# Side-chain edits in a minibinder against mouse dual specificity protein phosphatase 3

Target sequence: MSSSFELSVQDLNDLLSDGSGCYSLPSQPCNEVVPRVYVGNASVAQDITQLQKLGITHVLNAAEGRSFMHVNTSASFYEDSGITYLGIKANDTQEFNLSAYFERATDFIDQALAHKNGRVLVHCREGYSRSPTLVIAYLMMRQKMDVKSALSTVRQNREIGPNDGFLAQLCQLNDRLAKEGKVKL

Starting minibinder sequence: MSPEARRAFIERLVPKLMPIARKLAEDLRRAGGDDEWADRAERETYAKLEELLDRWGVDPEARARVLFVVRVMIPKGRVHRLSKIFKRFLQ

This is the structural model for those sequences.
């Protein structure tokens, strides 16, 4: 039970770290990690001019809140720019149940991409843990990718490192989707 | 500063950072998802880090890197790798 689960999280951590066991930190405020989907930090999310230059039409704030570890924006912050907003009040802790928001986040990303010119920024404070997890979940749930493939796809385009609790939640999602696929076929 | 002098400075700084980082990791573990306790622990840790970095005359770029590493790595349970990450990232 626990050993199989822990090995799966370790497998994901192996993809996130280099051969010396050190993790990479992002060098850019945002990156396009799959077509028209961006992962970024608080700095780019609050730079309306840059968002307009990138053609961003939708912003998902995965760290909405007032604390040091959150980004205090809202729909009204983007009101005059025509950017559609969704806020998720997530904490970057191993105990936080981010999976409770996977469906809402993936629906928002789908909504953005349904527009021909839709481009969505999914961000948190650092663009490193909360927001990449939501994009990985989207790739798994809507593009039918397994967790290793989804994580690798995002990691190839941005240095990321979701916390171990989020990795475990992605593994649980992976197990659930595989089981549902077998039943629904 | 020469590369050797910078390396020696970092080797002396990192052991001072580690007790502060370990304390935060313990506080977050004990908070167990309590948002207010976690937020307070992080605020106090940042204050201690800023005081230490000011006292040691750490340049603004290196200061930003220390705070970033603490912000993203401690909540992720990677404290045992933190010393190596600091040493690599502060070069």

The site on the target, mouse dual specificity protein phosphatase 3, consisted mostly of loops. It offered hydrophobic and aromatic surfaces at Tyr23, Leu25, Pro26, Phe68, Met69 and Tyr128, interspersed with the charges of Asp18, Asp92, Arg125, Glu126 and Asp164.

The 91-residue binder met this site with three helices. Helix 2 lay along target Ser67 to Met69, helix 3 crossed the area around target Glu126 and Tyr128, and helix 4 followed the target loop from Asp18 to Leu25. Both chains had a phenylalanine at position 68. All structures and binding outcomes here are predictions, with no experimental measurements behind them.

## 1. Lysine 76 to arginine

Changing lysine 76 to arginine in binder helix 3 was predicted to be harmless. The lysine had formed a salt bridge with target Asp92 and rested against Tyr128 and Asn163. Arginine instead hydrogen-bonded to target Asn13 and the backbone of Gly161 and Pro162, while binder Arg78 lost its salt bridge to target Asp164. The gains and losses may have cancelled, and the starting design remained the current lead.

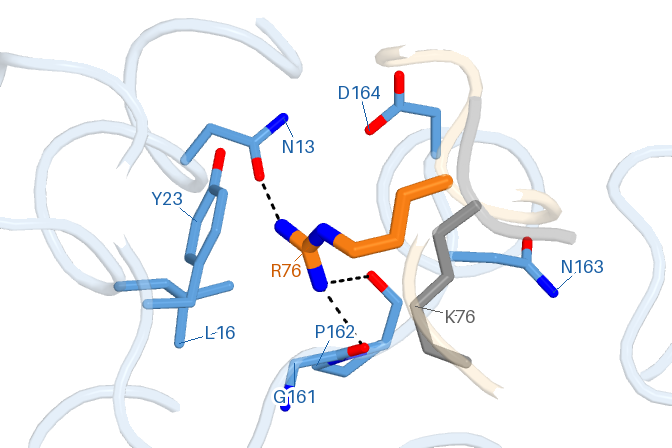
Lysine 76 to arginine, with the old side chain in gray, the new one in orange, and target residues including Asn13, Gly161 and Asp164 in blue. Here and below, any dashes link polar atoms that lie close in one sampled model; the text goes by what most predictions agree on, which may be fewer bonds.

## 2. Valine 72 to tyrosine

The edit of valine 72 to tyrosine, also in helix 3, was predicted to be harmful and was dropped. Valine had sat against target Glu126 and Tyr128. The candidate could not be placed reliably on the target, so its contacts were unknown. A large aromatic ring may not have fitted the space occupied by a short, branched side chain.

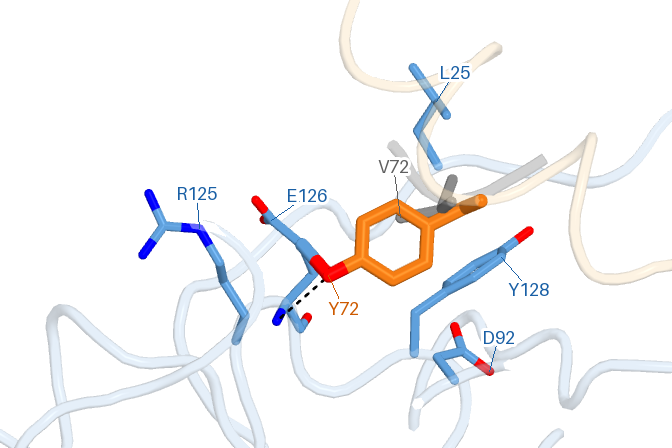
Valine 72 to tyrosine, shown with target Leu25, Glu126 and Tyr128.

## 3. Arginine 71 to tryptophan

For arginine 71 to tryptophan, the predicted effect was harmful. From helix 3, the arginine had lain against target Met69 and Arg125 and formed a salt bridge with Glu126, despite the like charge of Arg125 nearby. No dependable model of the new complex emerged. Tryptophan's rigid bulk may have suited this partly charged surface poorly, and the arginine was retained.

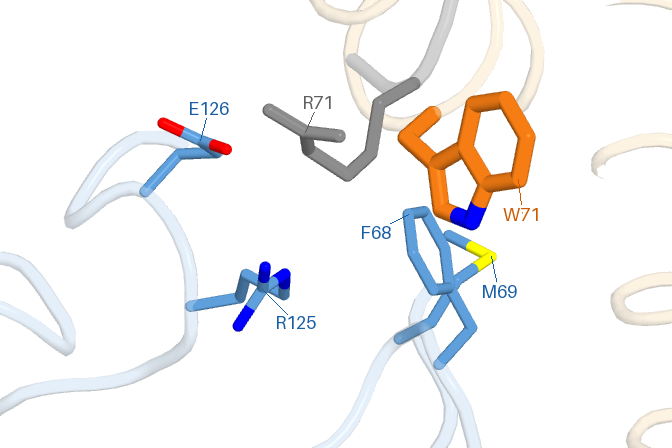
Arginine 71 to tryptophan, beside target Phe68, Met69, Arg125 and Glu126.

## 4. Arginine 88 to asparagine

In helix 4, arginine 88 to asparagine was predicted to be harmful. Arginine had paired with target Asp18, hydrogen-bonded to Ser20 and touched Cys22. The candidate's binding geometry was uncertain, but a shorter, neutral side chain could not supply that salt bridge, which plausibly explained the decline. The current lead was unchanged.

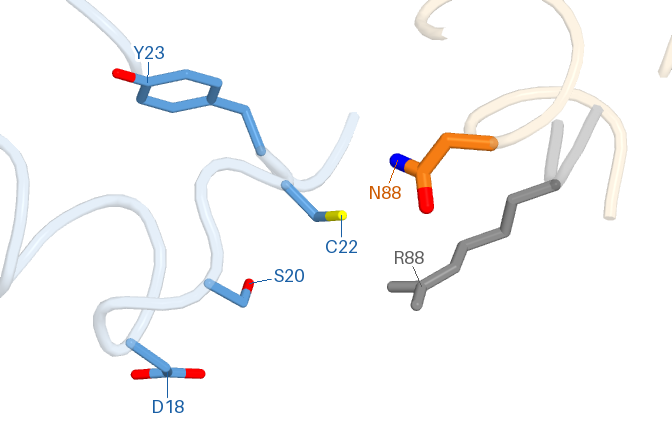
Arginine 88 to asparagine, with target Asp18, Ser20, Cys22 and Tyr23.

## 5. Valine 72 to methionine

This candidate changed valine 72 to methionine, an edit predicted to be harmful. The modelling left unresolved what replaced valine's contacts with target Glu126 and Tyr128. Since flexible methionine and aromatic tyrosine both fared worse, the position seemed to prefer a compact side chain, and valine stayed.

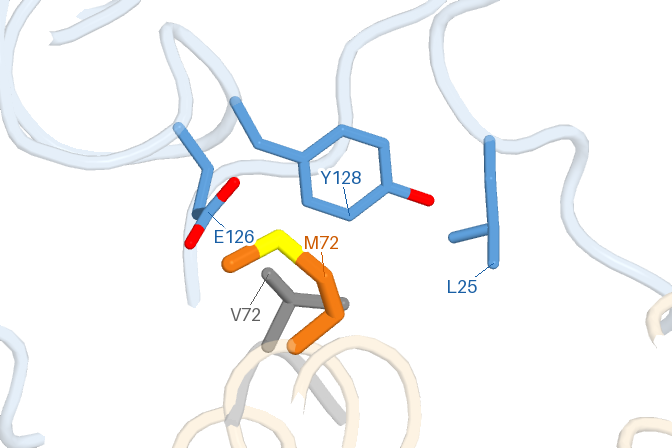
Valine 72 to methionine, near target Leu25, Glu126 and Tyr128.

## 6. Arginine 71 to valine and arginine 81 to alanine

Together, arginine 71 to valine and arginine 81 to alanine were predicted to be harmless. Val71 still touched target Met69, but gave up both the attraction to Glu126 and the likely repulsion from Arg125, changes that may have offset each other. In helix 4, Ala81 lost the hydrogen bond to the backbone of target Gly21 and found no lasting partner.

Elsewhere, binder Arg43 gained a hydrogen bond to the backbone of target Arg66, while binder Val72 and Met73 lost contact with target Tyr128. With no net advantage, neither edit was carried forward.

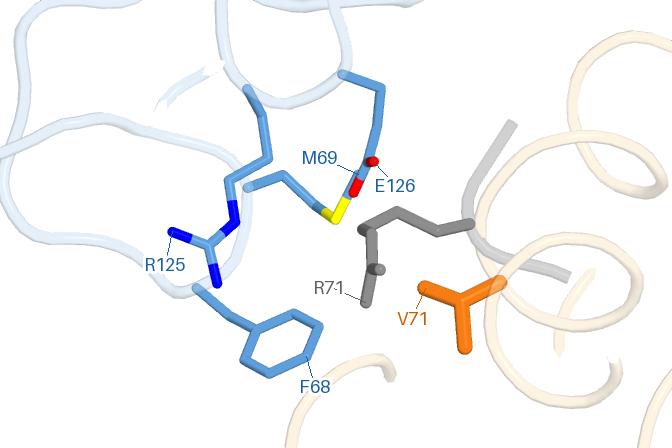
Arginine 71 to valine, shown with target Met69, Arg125 and Glu126.

## 7. Arginine 71 to leucine

On its own, arginine 71 to leucine was predicted to be harmful, and it was set aside. Leucine could not form the salt bridge to target Glu126, and the candidate had no trustworthy placement. Lost charge seemed an incomplete explanation, because valine had been tolerated. Valine's smaller size or the accompanying edit at position 81 might have made the difference.

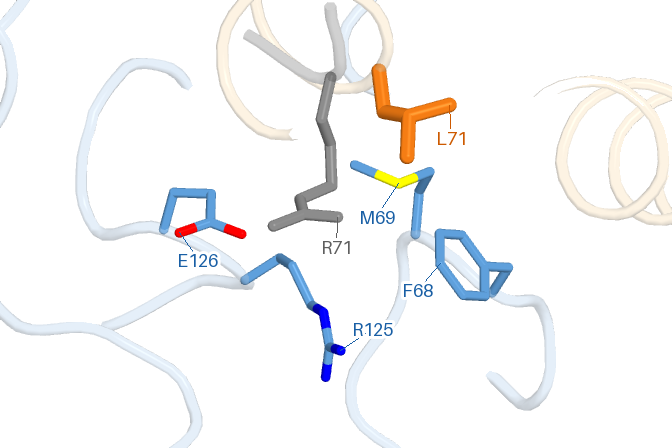
Arginine 71 to leucine, alongside target Phe68, Met69, Arg125 and Glu126.

## 8. Aspartate 35 to glutamate

Aspartate 35 to glutamate, in helix 2, was predicted to be very helpful, and this candidate became the current lead. Aspartate had hydrogen-bonded to target Asn91, whereas glutamate only grazed it. Farther away, the backbone of binder Pro75 gained a hydrogen bond to target Gln94. These contacts did not readily explain so large a gain. Glutamate generally favors helices more than aspartate does, so it may have steadied helix 2.

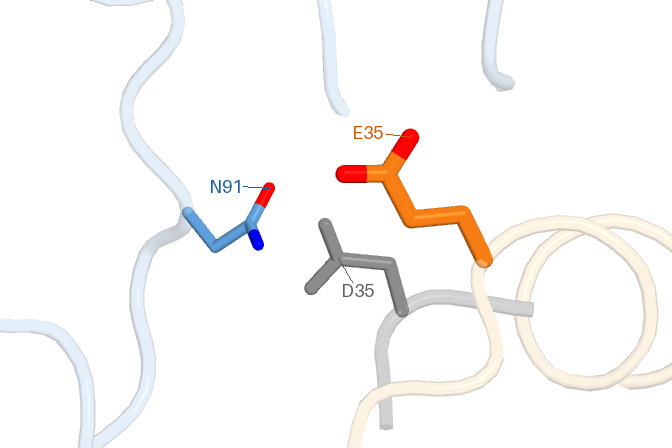
Aspartate 35 to glutamate, next to target Asn91.

## 9. Glutamate 35 to asparagine and phenylalanine 68 to tryptophan

Combining glutamate 35 to asparagine with phenylalanine 68 to tryptophan was predicted to be very harmful. In the current lead, binder Glu35 only brushed target Asn91, while binder Phe68 in helix 3 nestled against target Leu25, Pro26, Glu126 and Tyr128. The new interface could not be modelled with confidence. Asparagine may have weakened helix 2, or tryptophan may have crowded its neighbors, but their effects could not be separated. Both edits were discarded.

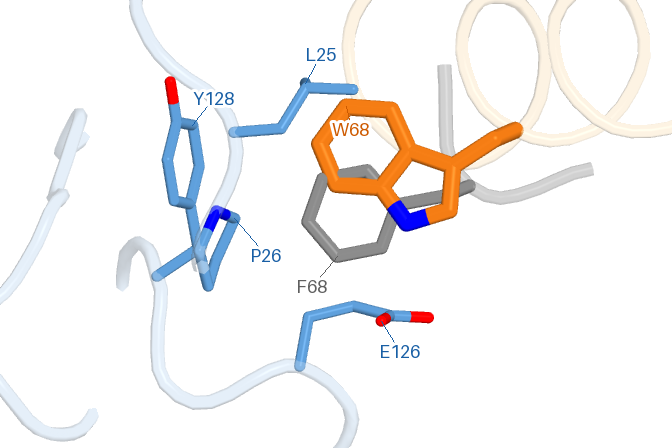
Binder phenylalanine 68 to tryptophan, with target Leu25, Pro26, Glu126 and Tyr128.

## 10. Glutamate 42 to tryptophan

A strongly helpful effect was predicted for glutamate 42 to tryptophan in helix 2. Glutamate had touched only target Met69, whereas tryptophan covered both Met69 and the adjacent Phe68. A broad indole ring probably suited this hydrophobic patch better than a carboxylate, which is costly to shield from water.

Binder Lys76 also gained a salt bridge to target Asp164, although binder Arg71 lost contact with target Met69 and binder Pro75 lost its bond to target Gln94. The candidate, carrying Glu35 and Trp42, became the current lead.

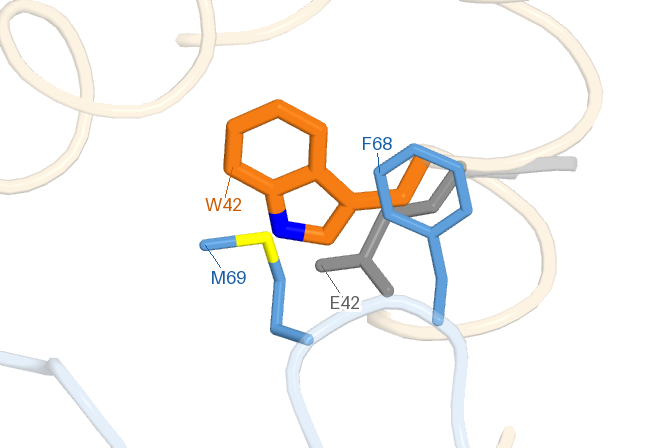
Glutamate 42 to tryptophan, beside target Phe68 and Met69.

## 11. Tyrosine 46 to histidine and phenylalanine 89 to alanine

Tyrosine 46 to histidine and phenylalanine 89 to alanine were jointly predicted to be helpful. In helix 2, histidine preserved the tyrosine's contact with target Phe68 using a smaller ring. In helix 4, alanine no longer reached target Leu25, which binder Val69 now touched. Binder Arg71 regained target Met69, and binder Glu35 lost a hydrogen bond to target Asn91.

The smaller side chains may have let the helices settle differently, though neither edit could be credited alone. Both entered the current lead.

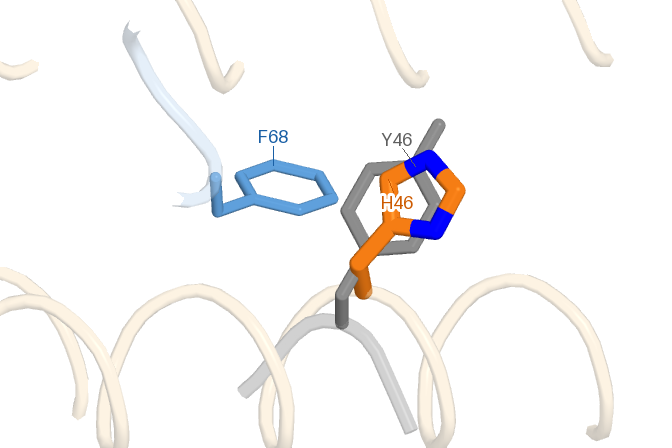
Tyrosine 46 to histidine, shown with target Phe68.

## 12. Lysine 76 to arginine

Repeated in the updated lead, lysine 76 to arginine was predicted to be harmful and was not kept. Lysine by now formed a salt bridge with target Asp164, hydrogen-bonded to Asn13, Gln94 and the Pro162 backbone, and lay against Tyr23, Gly161 and Asn163. Arginine engaged only target Asn13 and Gly161. The same edit had been harmless in candidate 1, which suggested that its cost depended on the network lysine had since acquired.

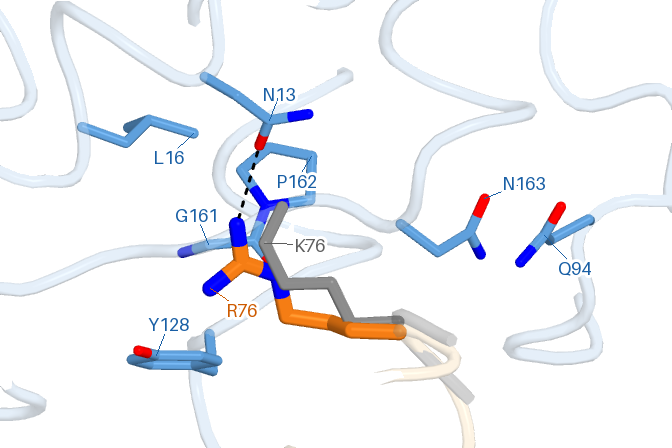
Lysine 76 to arginine, among target Asn13, Gln94, Gly161, Pro162 and Asn163.

## 13. Phenylalanine 68 to valine

Editing binder phenylalanine 68 to valine was predicted to be harmless. Valine kept the contact with target Leu25 but lost those with Pro26, Glu126 and Tyr128. Elsewhere, binder Glu35 recovered its hydrogen bond to target Asn91, while the backbone of binder Lys76 lost its bond to target Gln94. The ring's wider contacts apparently mattered less than their extent suggested. The current lead kept phenylalanine.

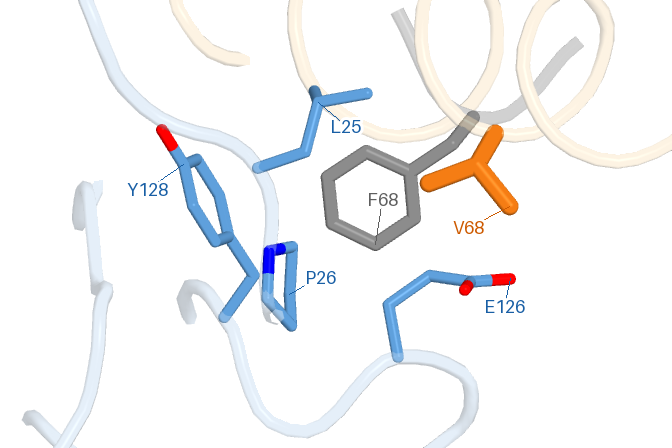
Binder phenylalanine 68 to valine, near target Leu25, Pro26, Glu126 and Tyr128.

## 14. Lysine 76 to arginine and arginine 78 to glutamine

Pairing lysine 76 to arginine with arginine 78 to glutamine was predicted to be harmful, so neither edit was adopted. Both original residues had formed salt bridges with target Asp164, and neither replacement did. Arg76 still reached target Asn13, Tyr23 and Gly161, while Gln78 in helix 4 touched target Tyr23 without the former hydrogen bond. Losing the charge pairing was a plausible cause, but Arg76 alone had already been harmful, leaving the glutamine's share unclear.

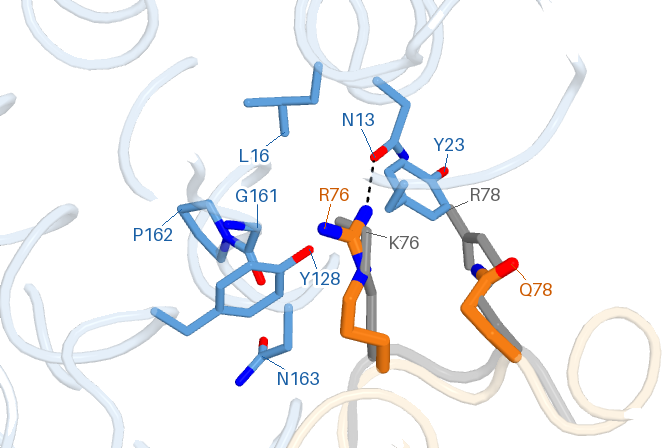
Lysine 76 to arginine and arginine 78 to glutamine, with target Asn13, Tyr23 and Gly161.

## The resulting design and what the target favored

Candidate 11 was the best overall and was predicted to be far better than the start. It carried aspartate 35 to glutamate, glutamate 42 to tryptophan, tyrosine 46 to histidine and phenylalanine 89 to alanine, and its interface was modelled with confidence.

Final sequence: MSPEARRAFIERLVPKLMPIARKLAEDLRRAGGDEEWADRAWRETHAKLEELLDRWGVDPEARARVLFVVRVMIPKGRVHRLSKIFKRALQ

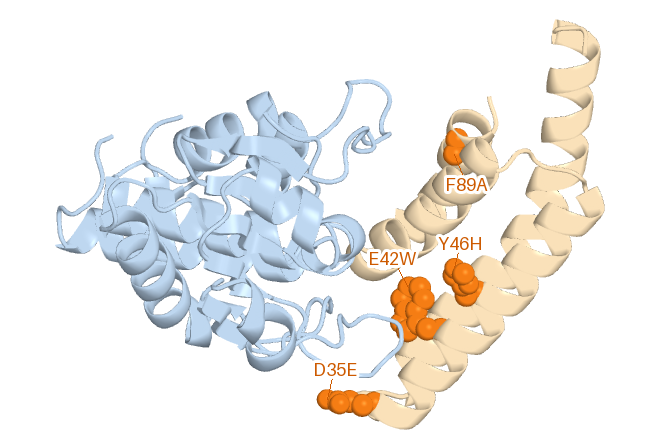
The final complex, with the target in pale blue, the binder in pale orange and side chains that differ from the start as orange spheres.

On binder helix 2, the predictions favored a large aromatic residue at position 42 to cover target Phe68 and Met69, and glutamate over aspartate at 35, possibly for helix stability. Histidine at 46 was supported only together with alanine at 89.

On helix 3, they favored compact valine at 72 against target Glu126 and Tyr128, and lysine at 76, which joined binder Arg78 in pairing with target Asp164. Arginine suited position 71, although valine was tolerated alongside Ala81, and position 68 accepted either phenylalanine or valine against target Leu25. On helix 4, they favored long, positive arginine at 88 for target Asp18.

The predictions argued against larger side chains at 72, tryptophan or leucine at 71, asparagine at 88, the combination of Asn35 and Trp68, and arginine at 76 once lysine had established its polar network.